# Side-chain replacements in a minibinder against a Verrucomicrobiota acylphosphatase

Target acylphosphatase: MSTKCFRVNVKFKGRVQGVGFRWNVKDVSRAYSVTGYVKNLPEGSVELLAEGKEPEVLSFLFEVEERMLGYVTHRVQLPRIGVRQYSSFKITY

Starting minibinder: DDDDEDEAQAAARRRRDAADAHLSKAERVAKKMRRLLAYIIIFFRIYGPESAGKYSPAELEEAMRRFRKATKFMMREILAEAAKPQ

The predicted pose of the binder on its target:
Amino acid sequence: MSTKCFRVNVKFKGRVQGVGFRWNVKDVSRAYSVTGYVKNLPEGSVELLAEGKEPEVLSFLFEVEERMLGYVTHRVQLPRIGVRQYSSFKITY
Amino acid sequence: DDDDEDEAQAAARRRRDAADAHLSKAERVAKKMRRLLAYIIIFFRIYGPESAGKYSPAELEEAMRRFRKATKFMMREILAEAAKPQ
């Protein structure tokens, strides 16, 4: 089933691997209606893709950044509107 | 209509509200206000002056429409919470 949603792809840089970042992102996602994934990238950053209604997605992102304050040094965000691509939010590898 | 709360959003909001049921009214209102502020901050990070030229006028108009509806809804939730007895 095709459903339009707001989607953001975010790359977090800094001390983001080996510090429980992905677990914290997954934990925060439980309070929001978002789907997508979080995973480590080979160059040491963390990729987050979140989709859903825009207020849910953006509030989710803010809480992630608040919880990981001090670990993230830089982020790149690419928002889009598109067909929903994921049925849940999960850590991927 | 595009910005109306769907069932998944409502379920998430109920989970957040249930998690906060033990808090005082003032604390519950403050948390809802922080969520509104968070939405505003991130929205203008994406669509604000540093993103000039990244979006068409039509895309910006649609984003502002969603913003106005979402902030109106969140403000109504804050006011409704503030009107509750302790």

All structures and outcomes described here are computed predictions, not experimental measurements.

## Step 1: p.Gln9Glu

In terms of predicted binding, p.Gln9Glu is neither a gain nor a loss relative to the starting design. In binder helix 1, Gln9 rests against target Lys53 and Glu56, whereas glutamate meets Ser33 and Lys53. The new charge forms no salt bridge with the lysine, and the starting sequence remains the working design.

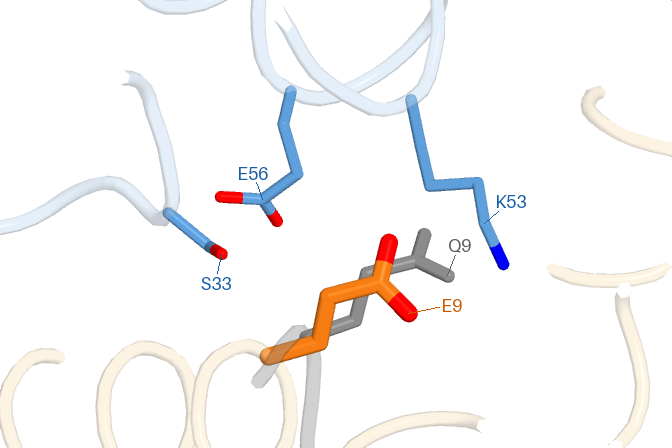
Binder p.Gln9Glu, with the old side chain in gray, the new one in orange, and target Ser33, Lys53 and Glu56 in blue. The close-ups each come from a single predicted structure, whose polar contacts are dashed; a bond that most other predictions lack is treated as absent in the text.

## Step 2: p.Gln9Arg

The replacement p.Gln9Arg appears inconsequential for modelled binding. Arginine gives up the packing against target Lys53 and Glu56 and finds no stable partner, which suggests that these contacts contribute little. Gln9 stays.

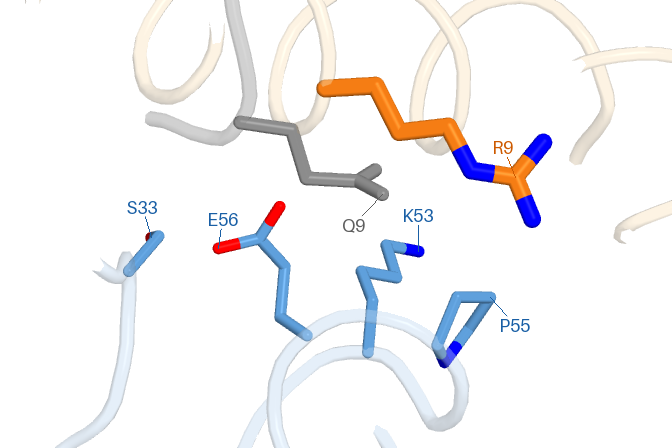
Binder p.Gln9Arg beside target Ser33, Lys53, Pro55 and Glu56.

## Step 3: p.Ala8Gln

With p.Ala8Gln, the binder is predicted to hold the target about as firmly. Ala8 in helix 1 grazes target Ser33, while the longer glutamine hydrogen-bonds to target Arg84. Binder Arg35 gains contacts with target Tyr32, Glu56 and Ser59, and binder Gln9 leaves Glu56. The exchange brings no net benefit and is not retained.

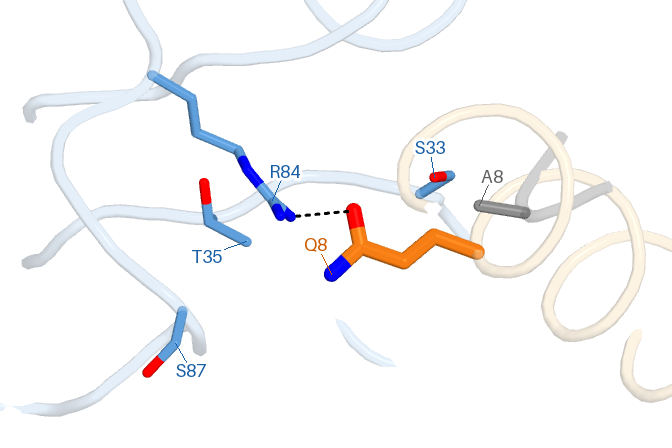
Binder p.Ala8Gln with target Ser33, Thr35, Arg84 and Ser87.

## Step 4: p.Ile42Val

The p.Ile42Val variant is predicted to bind far more tightly than the working design. At this helix 2 position, both side chains lie against the hydrophobic target residues Leu58 and Phe62. Binder Arg35 gains a backbone hydrogen bond to target Ser59, and binder Gln9 trades target Glu56 for Ser33. Valine, one carbon smaller, may let the helix settle differently, although the contacts do not readily explain so large a gain. Val42 enters the working design.

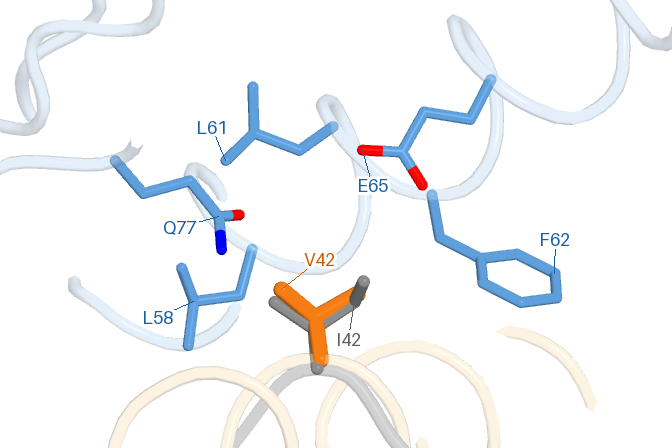
Binder p.Ile42Val among target Leu58, Leu61, Phe62, Glu65 and Gln77.

## Step 5: p.Ser56Phe

Should p.Ser56Phe be made, recognition of the target is expected to deteriorate sharply. Binder Ser56 lies in a loop without lasting target contact, and the variant cannot be placed reliably on the target. A bulky aromatic group may disturb a loop suited to a small polar residue, but no contacts establish this. Ser56 stays.

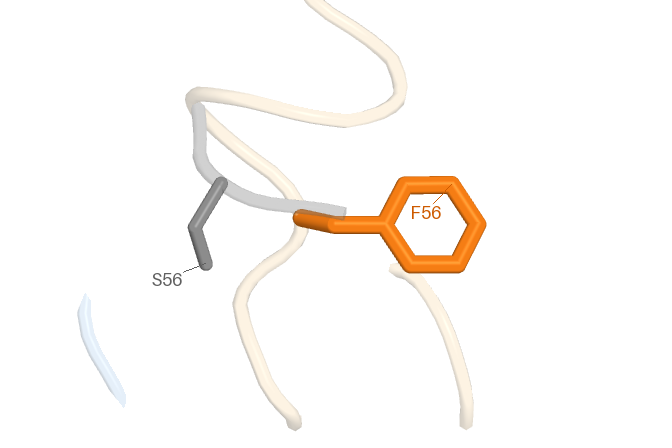
Binder p.Ser56Phe laid onto the earlier design's pose, with no target residue near enough to draw.

## Step 6: p.Ala38Gly

In terms of predicted binding, p.Ala38Gly is an improvement over the working design. Ala38 in helix 2 sits against target Ser59 and Phe62, whereas glycine only brushes Phe62. Binder Arg34 gains a salt bridge to target Glu66 and binder Tyr39 a hydrogen bond to target Glu54, while binder Gln9 and Arg66 lose packing against target Ser33 and Ile81, respectively. Removing the methyl group plausibly eases the approach of the two helices. Gly38 is carried forward.

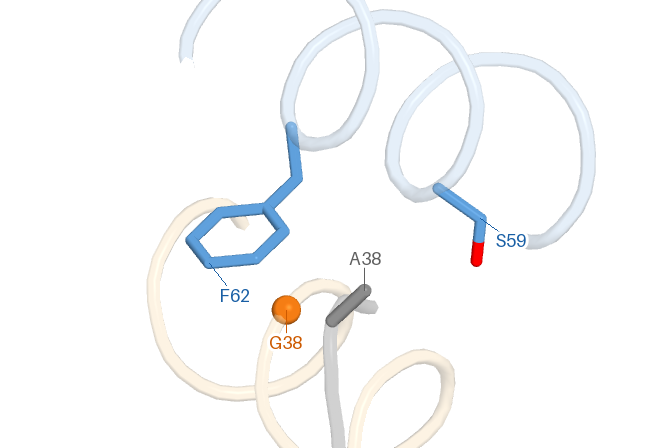
Binder p.Ala38Gly opposite target Ser59 and Phe62.

## Step 7: p.Ala8His

The replacement p.Ala8His appears detrimental to modelled binding. Like alanine, histidine only skims target Ser33, and it adds a marginal contact with target Ser87. Binder Arg35 gains a salt bridge to target Glu56, so the contacts leave the loss unexplained. Ala8 stays.

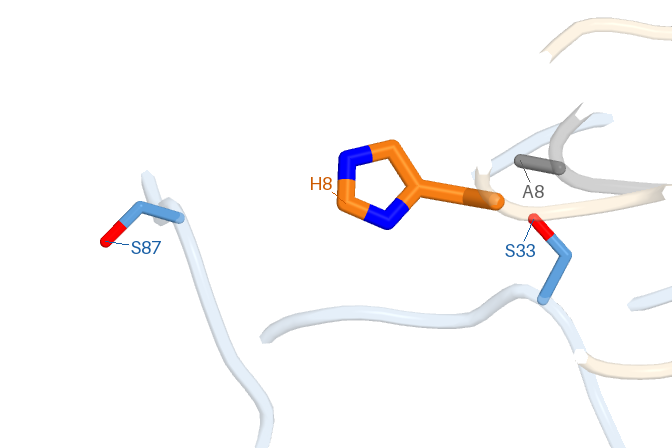
Binder p.Ala8His near target Ser33 and Ser87.

## Step 8: p.Arg34Val

With p.Arg34Val, the binder is expected to hold the target about as firmly as before. Arg34 in helix 2 packs and forms a salt bridge with target Glu66, while the short, neutral valine scarcely reaches target Phe62. The ion pair therefore seems dispensable, though the working design keeps Arg34.

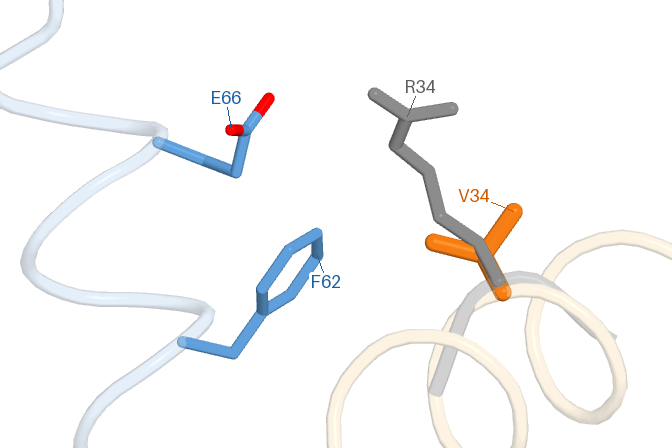
Binder p.Arg34Val with target Phe62 and Glu66.

## Step 9: p.Tyr47Leu

The modelled complex with the p.Tyr47Leu variant is about as tight as that with the working design. Tyr47 in helix 2 makes only glancing contact with target Phe6 and Glu54, and leucine makes none that persists. The ring apparently adds little at the interface, and the replacement is not adopted.

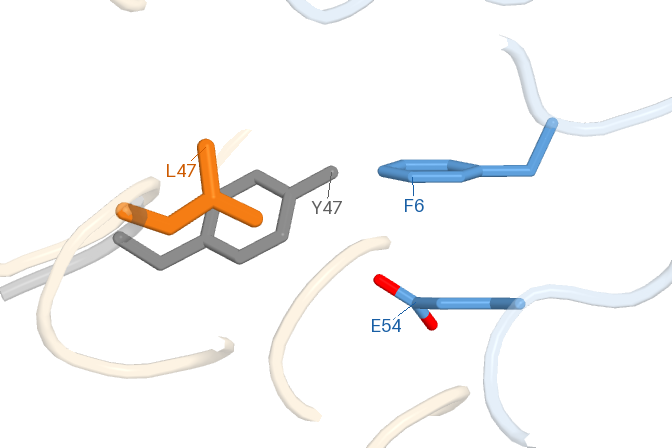
Binder p.Tyr47Leu near target Phe6 and Glu54.

## Step 10: p.Glu50Asp

Should p.Glu50Asp be made, recognition is predicted to continue essentially unaltered. The replacement shortens a binder loop side chain while preserving its charge, and neither residue engages the target steadily. Glu50 stays.

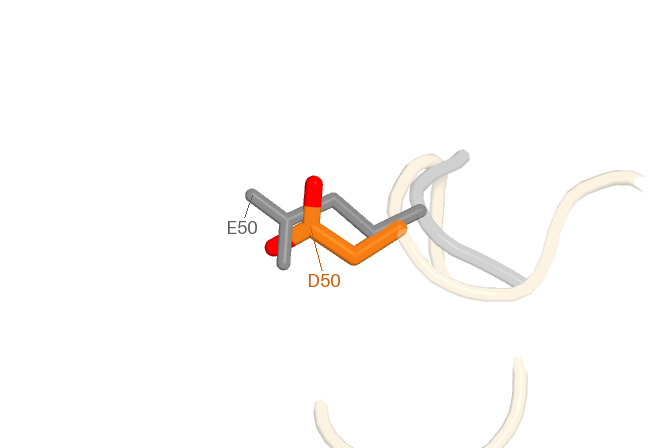
Binder p.Glu50Asp, with no target residue close enough to show.

## Step 11: p.Arg45Met

For computed binding, p.Arg45Met is neither a gain nor a loss. Arg45 in helix 2 forms a salt bridge with target Glu65 and a hydrogen bond with target Gln77, but also lies against the like-charged target Arg75. Methionine makes only a backbone hydrogen bond to Gln77, and binder Ile46 loses target Leu58. Lost attraction and relieved repulsion may cancel. Arg45 stays.

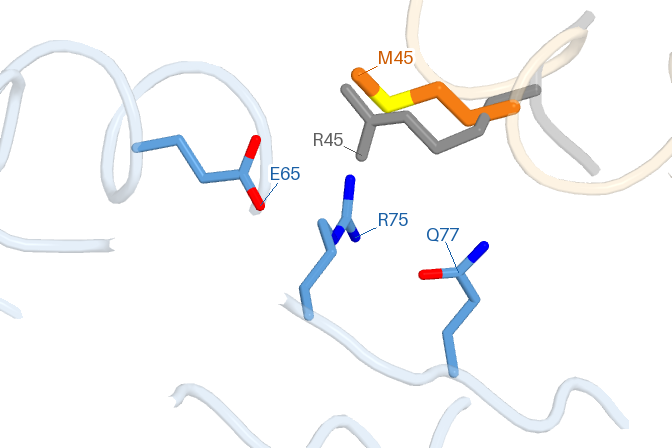
Binder p.Arg45Met beside target Glu65, Arg75 and Gln77.

## Step 12: p.Arg45Leu

The replacement p.Arg45Leu appears to leave predicted binding unchanged. Leucine also exchanges the arginine's contacts for a backbone hydrogen bond to target Gln77. A second neutral side chain with this outcome supports the inference that positive charge offers little net advantage here. The working design is unaltered.

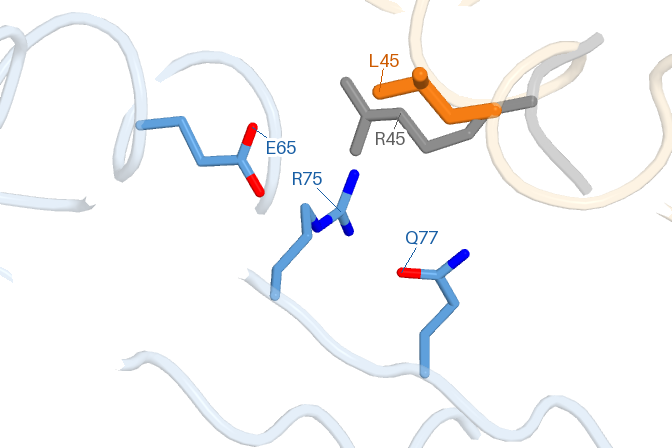
Binder p.Arg45Leu beside target Glu65, Arg75 and Gln77.

## Step 13: p.Ile46His

With p.Ile46His, the binder is predicted to hold the target less firmly. Ile46 in helix 2 contacts target Leu58 and Pro79. Histidine keeps Pro79, meets target Phe6 and hydrogen-bonds to target Gln77, but leaves Leu58. Binder Tyr47 takes over target Glu54 from binder Tyr39, and binder Ile41 loses target Phe62. A polar ring probably suits this largely nonpolar patch poorly, and Ile46 is kept.

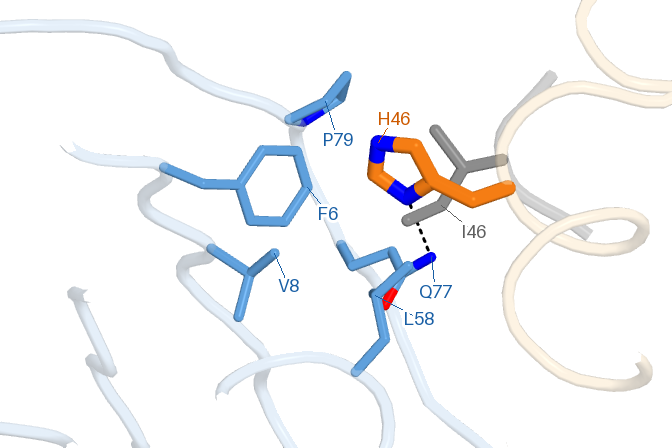
Binder p.Ile46His among target Phe6, Val8, Leu58, Gln77 and Pro79.

## Step 14: p.Val42Tyr

The p.Val42Tyr variant is computed to bind about as tightly as the working design. Tyrosine retains valine's packing against target Leu58 and Phe62, extends to Leu61 and Glu65, and hydrogen-bonds to the latter. Binder Tyr39 and Phe43 lose contacts with target Glu54, perhaps offsetting these additions. Since a large ring is tolerated, small size alone is unlikely to explain valine's advantage over isoleucine. Val42 stays.

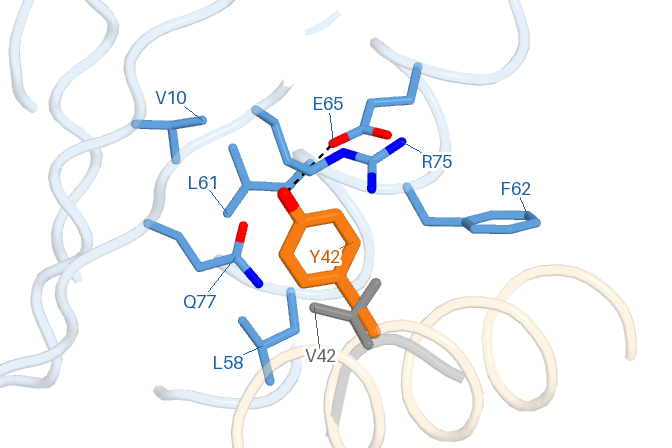
Binder p.Val42Tyr with target residues including Leu58, Leu61, Phe62 and Glu65.

## Step 15: p.Ala70Asn

Should p.Ala70Asn be made, recognition of the target is expected to improve. Ala70 in helix 3 rests on target Pro55, and asparagine preserves that contact while its amide donates a hydrogen bond to target Glu54. This bond may outweigh the contacts that binder Tyr39 and Phe43 lose with Glu54, and binder Ile46 with target Leu58. Asn70 joins the working design.

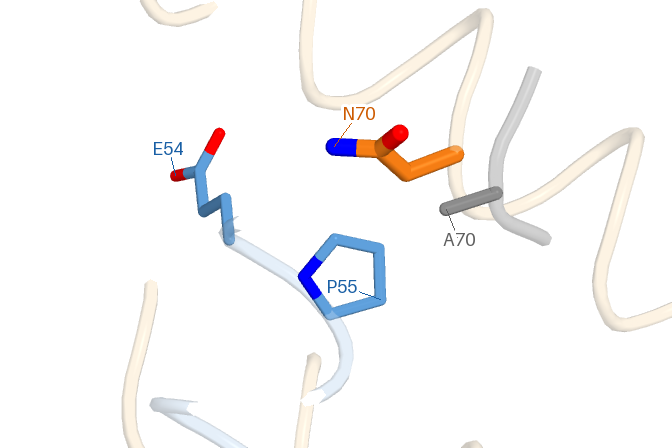
Binder p.Ala70Asn next to target Glu54 and Pro55.

## Step 16: p.Gly38Ile

In terms of predicted binding, p.Gly38Ile is a large setback from the working design. Glycine lightly touches target Leu58 and Phe62, whereas isoleucine presses against Ser59 and Phe62. In binder helix 1, Ala12 loses target Tyr32, Arg15 and Arg16 lose hydrogen bonds to the backbone of target Arg30 and Ala31, and Asp6 and Ala8 meet target Arg84. The branched side chain probably acts as a wedge that shifts the binder. Gly38 stays.

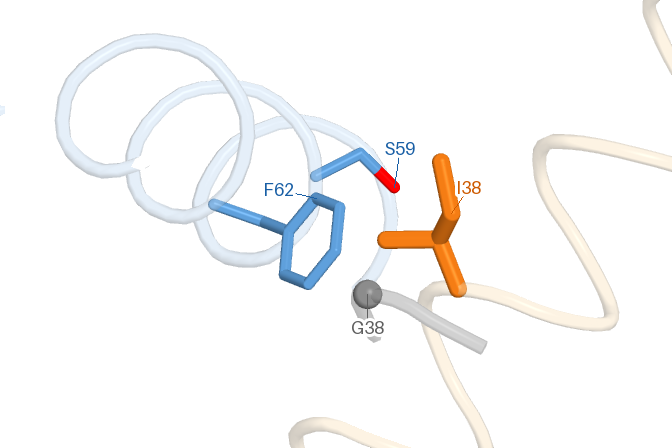
Binder p.Gly38Ile opposite target Ser59 and Phe62.

## The design with p.Ala38Gly, p.Ile42Val and p.Ala70Asn

The best design overall carries these three replacements. It is predicted to bind far better than the start, and its interface is modelled with confidence.

Final sequence: DDDDEDEAQAAARRRRDAADAHLSKAERVAKKMRRLLGYIIVFFRIYGPESAGKYSPAELEEAMRRFRKNTKFMMREILAEAAKPQ

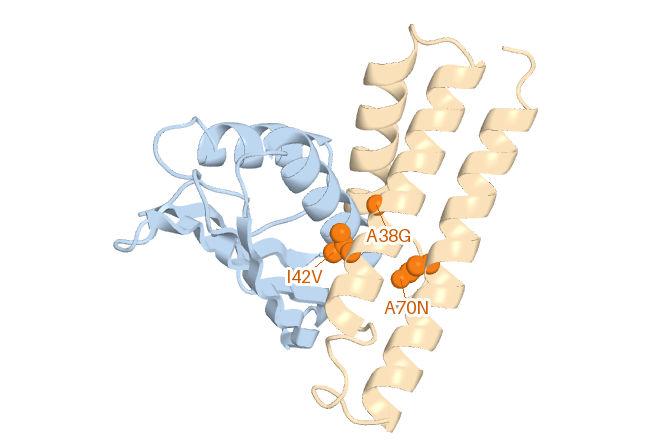
The whole final complex, with the target in pale blue, the binder in pale orange and side chains that differ from the start as orange spheres.

## What the target wants from a binder

The predictions favor a binder whose helix 2 covers target Pro55, Leu58, Phe62 and Pro79 with Tyr39, Ile41, Val42, Phe43 and Ile46. Binder position 38 does best with glycine, position 42 with valine or tyrosine, and position 46 with nonpolar isoleucine. Polar contacts flank this core: binder Arg66 and Asn70 engage target Glu54, while binder Arg15 and Arg16 hold the target backbone at Arg30 and Ala31. Of these interface positions, only 38, 42, 46 and 70 are tested directly.

Binder positions 9, 34, 45, 47 and 50 tolerate the replacements tried, and added contacts alone do not ensure better predicted binding. The predictions disfavor bulk at position 38, isoleucine at 42, histidine at 8 or 46, and phenylalanine at loop position 56.